Biochemist: The target is a bacterial DUF4440 domain-containing protein.

Target sequence: MDSPEAVLADEVRRLIEVVEQKRYSAMLASDVAALEDLLDDNLVYTHSFGERDDKAGYLEKVANRFFVYHEIHHSSERIIVRERCAIVAGTMRAKATVGTAIREINNSCMAVWGKSGNQWRLLAYQPTPLAG

Starting nanobody, numbered sequentially: QVQLVETGGGLVQPGGSLRLSCTASGFDFSEEPMTWYRQAPGKQRELVAVILSSPGKTNYTDSVRGRFTISRDNTKNMVYLQMNSLKPEDTAVYYCNVYGSDSWGQGTQVTVSS

Structural biologist: All structures and binding effects here are computed estimates, untested by experiment.

Biochemist: Binder N59 in CDR2 hydrogen-bonds to the target's D2 backbone and touches S3, P4 and V7. Binder Y99 in CDR3 rests against target L8 and V12 and bonds to the E83 backbone. Suppose N59->H and Y99->D are present. Is this a poorer binder?

Structural biologist: Yes, a far poorer one in prediction, with no reliable binding mode. A carboxylate probably suits greasy L8 and V12 badly, though histidine may share the blame.

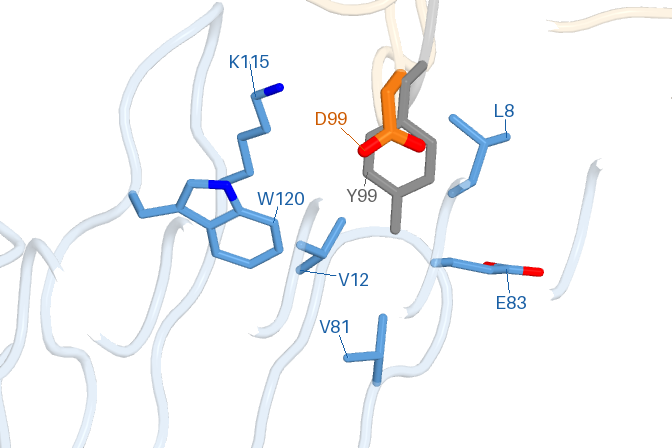
Y99->D near target L8, V12 and E83, with the old side chain gray, the new one orange and target residues blue. In every panel, a dashed line is a polar contact in that particular model; the text follows the consensus of the predictions, so the two can differ.

Biochemist: Binder V50 in CDR2 contacts target P4, V7 and L8, while G100 grazes R84. Should I expect V50->Y with G100->D to leave binding intact?

Structural biologist: Expect a large change for the worse. The complex becomes uncertain, perhaps because tyrosine crowds a spot sized for valine.

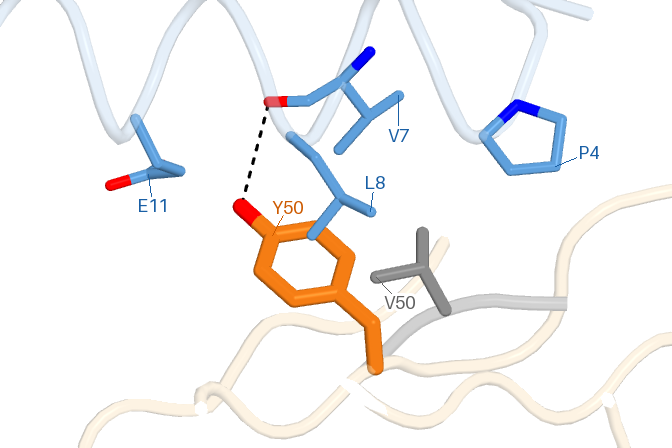
V50->Y with target P4, V7, L8 and E11.

Biochemist: Binder L52 in CDR2 touches target V7 and E11, and Y99 covers L8 and V12. How do L52->I and Y99->P affect the favourability of binding?

Structural biologist: It goes up in the model, making this the incumbent. I52 keeps only E11. P99 keeps L8 and trades the E83 bond for a backbone hydrogen bond to target K115. Proline may stiffen the loop while staying nonpolar, but the two mutations aren't separated.

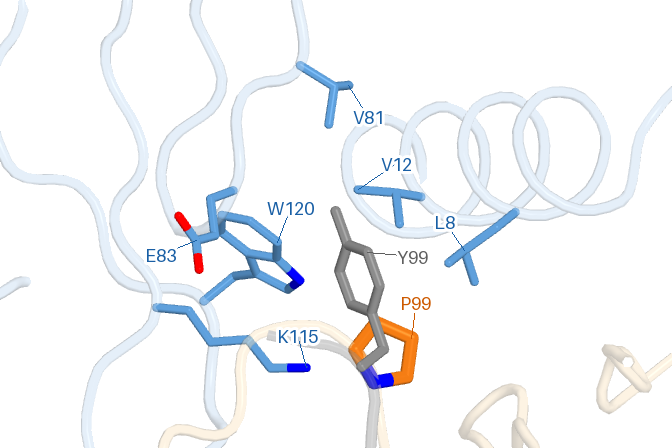
Y99->P with target L8, V12, E83 and K115.

Biochemist: Binder E32 in CDR1 forms a salt bridge with target K115, S53 skims E11 and R14, and S54 and V98 lack steady contacts. Tag E32->L, S53->Y, S54->D plus V98->Q: better, worse or tie?

Structural biologist: A predicted tie, so the incumbent stays. L32 leans on target N118, Y53 only brushes R14, and D54 finds no partner. Q98 hydrogen-bonds to K115, possibly offsetting the lost bridge.

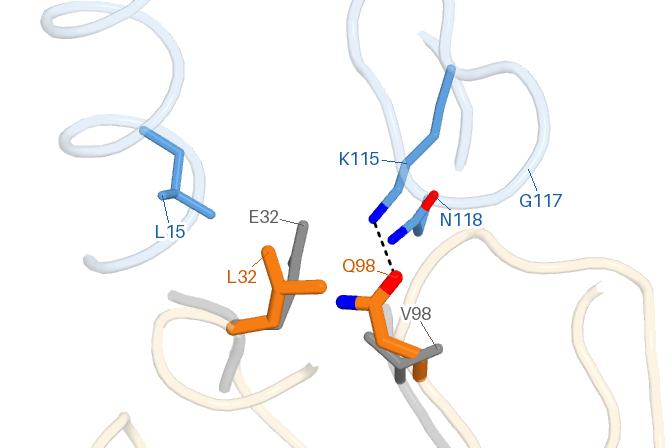
E32->L and V98->Q with target K115 and N118.

Biochemist: Binder F27 touches target N118, E32 pairs with K115, T35 meets L8, and N59 holds D2, S3, P4 and V7. Predict the consequence of F27->W, E32->P, T35->G and N59->S.

Structural biologist: Weaker predicted engagement. W27 retains N118, and S59 bonds to the D2 and S3 backbones. Binder I52 and T61 pick up target V7 and P4. But P32 and G35 lose their partners, which plausibly outweighs those additions.

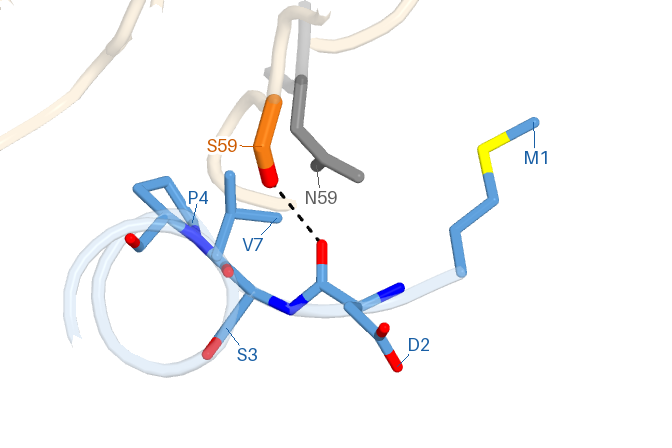
N59->S with target D2, S3, P4 and V7.

Biochemist: Binder V50 sits against target P4, V7 and L8, and P99 contacts L8 and K115. Would V50->D with P99->D be a gain or a loss?

Structural biologist: A large predicted loss, without a trustworthy complex. Both charges would face the hydrophobic patch around L8, likely shedding water with little compensation.

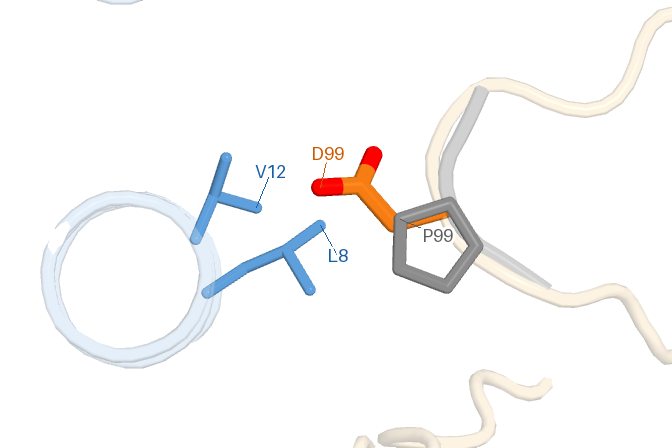
P99->D overlaid on the earlier design's pose, with target L8 and V12.

Biochemist: In binder CDR1, F27 meets target N118, E31 grazes L15, E32 bridges to K115, and P33 touches L8 and E11. Suppose we have F27->S, E31->V, E32->H and P33->L. Does binding suffer?

Structural biologist: Yes, heavily, by prediction. No dependable placement emerges. Losing both the proline and the salt bridge may unsettle the loop, but no single culprit stands out.

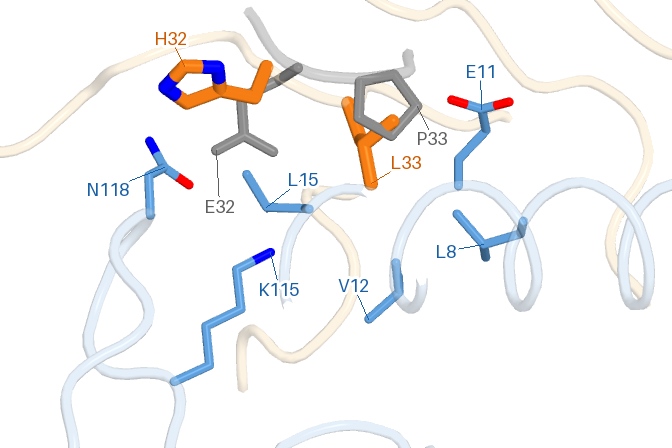
P33->L and E32->H with target L8, E11, K115 and N118.

Biochemist: Binder F27 touches target N118, and S53 skims E11 and R14. S101 and D102 only brush R84 in the incumbent. Should I expect F27->N, S53->T, S101->G and D102->L to change binding?

Structural biologist: Expect a change for the better, and all four carry forward. T53 hydrogen-bonds to E11 and R14, L102 lies against R84, N27 keeps N118, and G101 remains marginal. Binder P33 and P99 also reach target L15 and V12. Threonine's branching may orient its hydroxyl, while leucine may suit arginine's aliphatic stem.

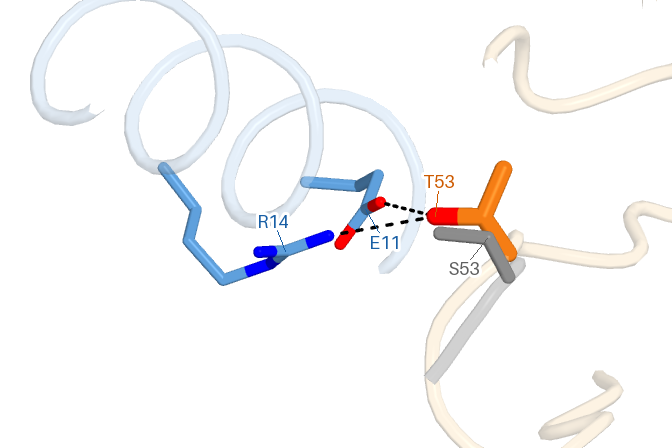
S53->T with target E11 and R14.

Biochemist: Binder G26 and K57 have no steady partners, and I52 touches target E11. What do G26->L, I52->L and K57->R do to the favourability of binding?

Structural biologist: The computed favourability rises, giving a new incumbent. L26 reaches target N118, L52 regains V7, and R57 stays free. Binder V2 meets G117 and N27's backbone bonds to N118, although V50 loses V7. Fuller coverage of the target's N118 loop may help. The reversal also cautions against crediting isoleucine earlier.

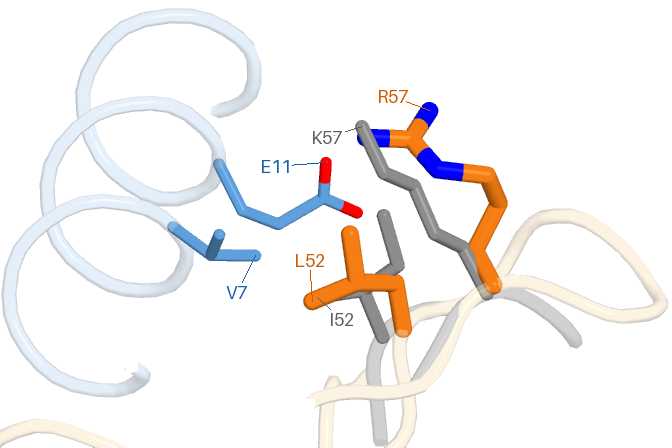
I52->L and K57->R with target V7 and E11.

Biochemist: Binder P33 now spans target L8, E11 and L15, and N59 touches P4 and V7. Is P33->F with N59->W better, worse or a tie?

Structural biologist: Far worse in prediction, with no convincing fit. Two large rings probably overfill sites close against the target helix.

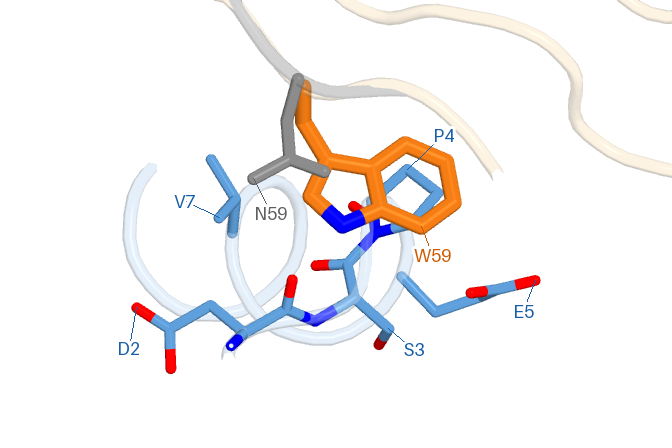
N59->W overlaid on the earlier design's pose, with target D2, P4 and V7.

Biochemist: Binder N27 bonds to target N118 and E32 to K115, while P33 and N59 lie along the helix. Predict engagement with N27->S, E32->D, P33->K and N59->V.

Structural biologist: Probably much weaker, and the model cannot settle on a complex. Aspartate might fall short of K115, and lysine may sit poorly beside L8 and L15.

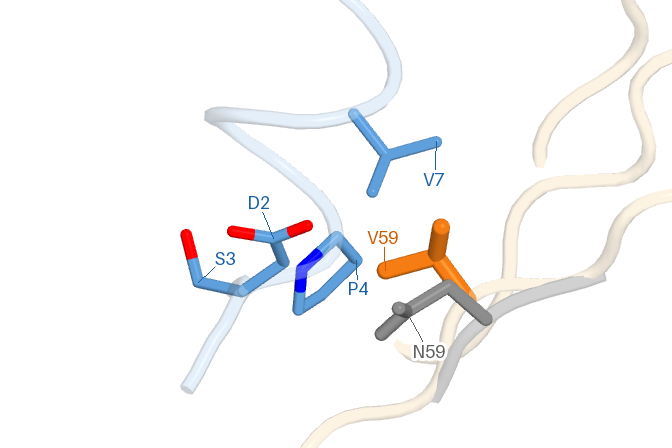
N59->V overlaid on the earlier design's pose, with target D2, P4 and V7.

Biochemist: Binder N27 bonds through its backbone to target N118, and L102 rests on R84. Are N27->F and L102->H a gain or a loss?

Structural biologist: A predicted gain, and this becomes the incumbent. F27 keeps the backbone bond and adds target Q119, while H102 stays against R84. The extra aromatic surface may help, though histidine could contribute too.

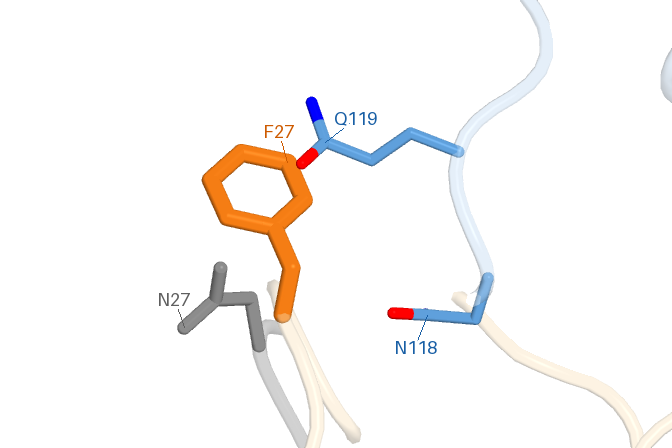
N27->F with target N118 and Q119.

Biochemist: Binder E32 engages target K115 and N118, L52 touches V7 and E11, N59 holds D2, P4 and V7, and G101 grazes R84. Suppose E32->T, L52->N, N59->Y and G101->Y come together. Is the binder poorer?

Structural biologist: Yes, it is predicted to be much poorer, with its placement unresolved. Removing a salt bridge and a nonpolar contact while adding bulk offers several possible causes.

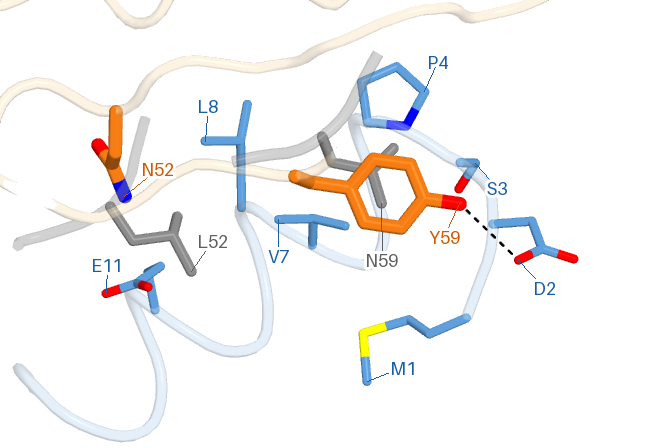
N59->Y and L52->N with target D2, P4, V7 and E11.

Biochemist: Binder L26 touches target N118, and L52 meets V7 and E11. Should L26->Y with L52->K leave binding intact?

Structural biologist: No, expect it to worsen sharply, leaving no credible arrangement. Lysine might seem a match for E11, but leucine's nonpolar fit may matter more. Tyrosine's share is unknown.

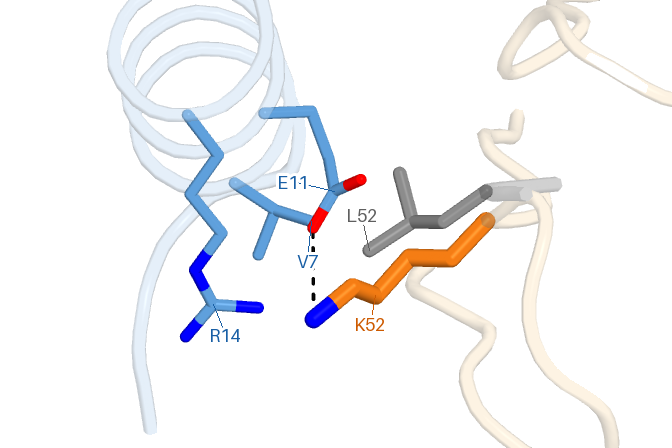
L52->K with target V7, E11 and R14.

Biochemist: Binder E32 holds target K115 and N118, L52 touches V7 and E11, S54 is free, and H102 lies on R84. How does favourability respond to E32->Y, L52->V, S54->R and H102->D?

Structural biologist: It drops steeply in the model, and the geometry is uncertain. Earlier incumbents tolerate D102, so I suspect the lost salt bridge or shortened residue 52.

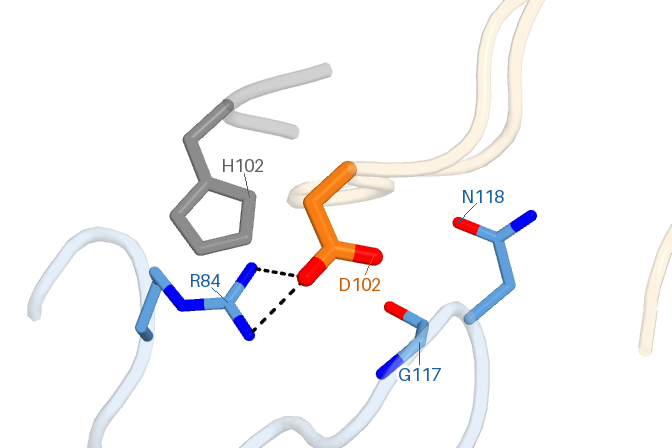
H102->D with target R84, G117 and N118.

Biochemist: Binder P33 covers target L8, E11 and L15, and N59 contacts D2, P4 and V7. Which tag fits P33->D with N59->H?

Structural biologist: Worse, by a wide predicted margin, with no clear docking. Aspartate would face two leucines and a like-charged glutamate, plausibly a poor setting.

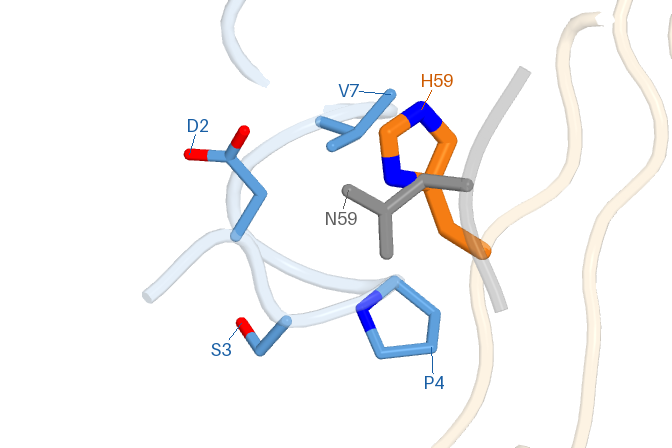
N59->H with target D2, S3, P4 and V7.

Biochemist: Binder L52 touches target V7 and E11. T53 hydrogen-bonds to E11, N59 to D2, and G100's backbone to R84. Predict the effect of L52->S, T53->S, N59->L and G100->H.

Structural biologist: Probably far weaker engagement, with no well-defined complex. Serine at 52 offers less nonpolar surface, and leucine at 59 cannot form a side-chain hydrogen bond. Either could matter.

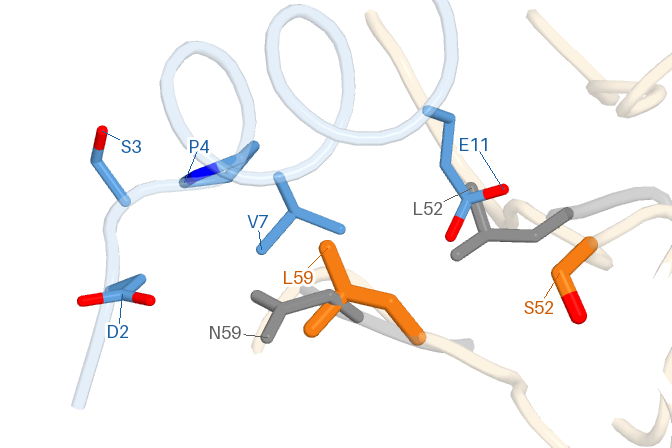
N59->L and L52->S with target D2, P4, V7 and E11.

Biochemist: Binder T35 touches target L8, and N59 bonds to D2 beside P4 and V7. Would T35->L with N59->V be a gain or a loss?

Structural biologist: A large predicted loss. L35 still touches L8 and V59 keeps P4 and V7, but the D2 bond disappears and binder V50 loses L8. The bulkier leucine may displace V50, though these contacts hardly explain so large a drop.

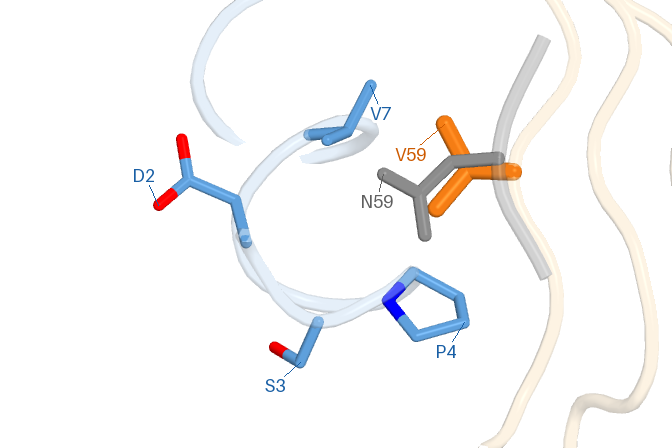
N59->V with target D2, S3, P4 and V7.

Biochemist: Which design is best overall?

Structural biologist: The incumbent formed by N27->F and L102->H, predicted to bind far better than the start, with a confidently modelled interface. Its net mutations are G26->L, S53->T, K57->R, Y99->P, S101->G and D102->H.

Final sequence: QVQLVETGGGLVQPGGSLRLSCTASLFDFSEEPMTWYRQAPGKQRELVAVILTSPGRTNYTDSVRGRFTISRDNTKNMVYLQMNSLKPEDTAVYYCNVPGGHSWGQGTQVTVSS

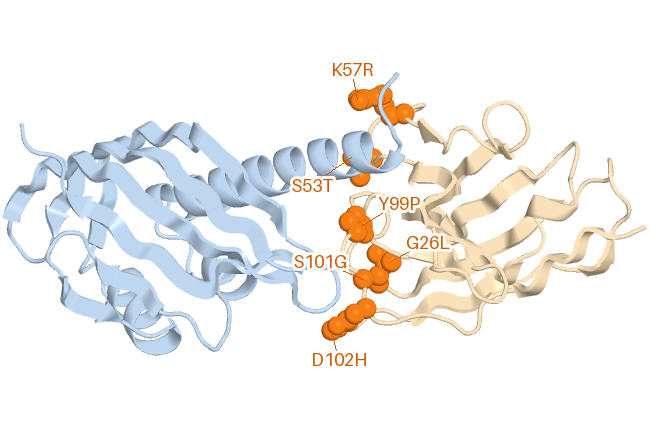
The final complex, with target pale blue, binder pale orange and side chains differing from the start as orange spheres.

Biochemist: What does this target want from a binder?

Structural biologist: The predictions favor compact, mostly nonpolar side chains along the target helix from P4 to L15, supplied by binder P33, T35, L47, V50, L52 and P99. Around them, they favor polar partners: binder N59 for the target's D2 backbone, T53 for E11, and E32 for K115 and N118. At the edges, binder V2, L26 and F27 cover target G117 to Q119, while H102 and the G100 backbone meet R84.

They disfavor charges at binder 33, 50, 52 and 99, large rings at 33, 50 and 59, and losing E32 without another partner for K115. Every design replacing N59 fares worse in prediction. Since mutations always come in groups, each single-position preference remains an inference.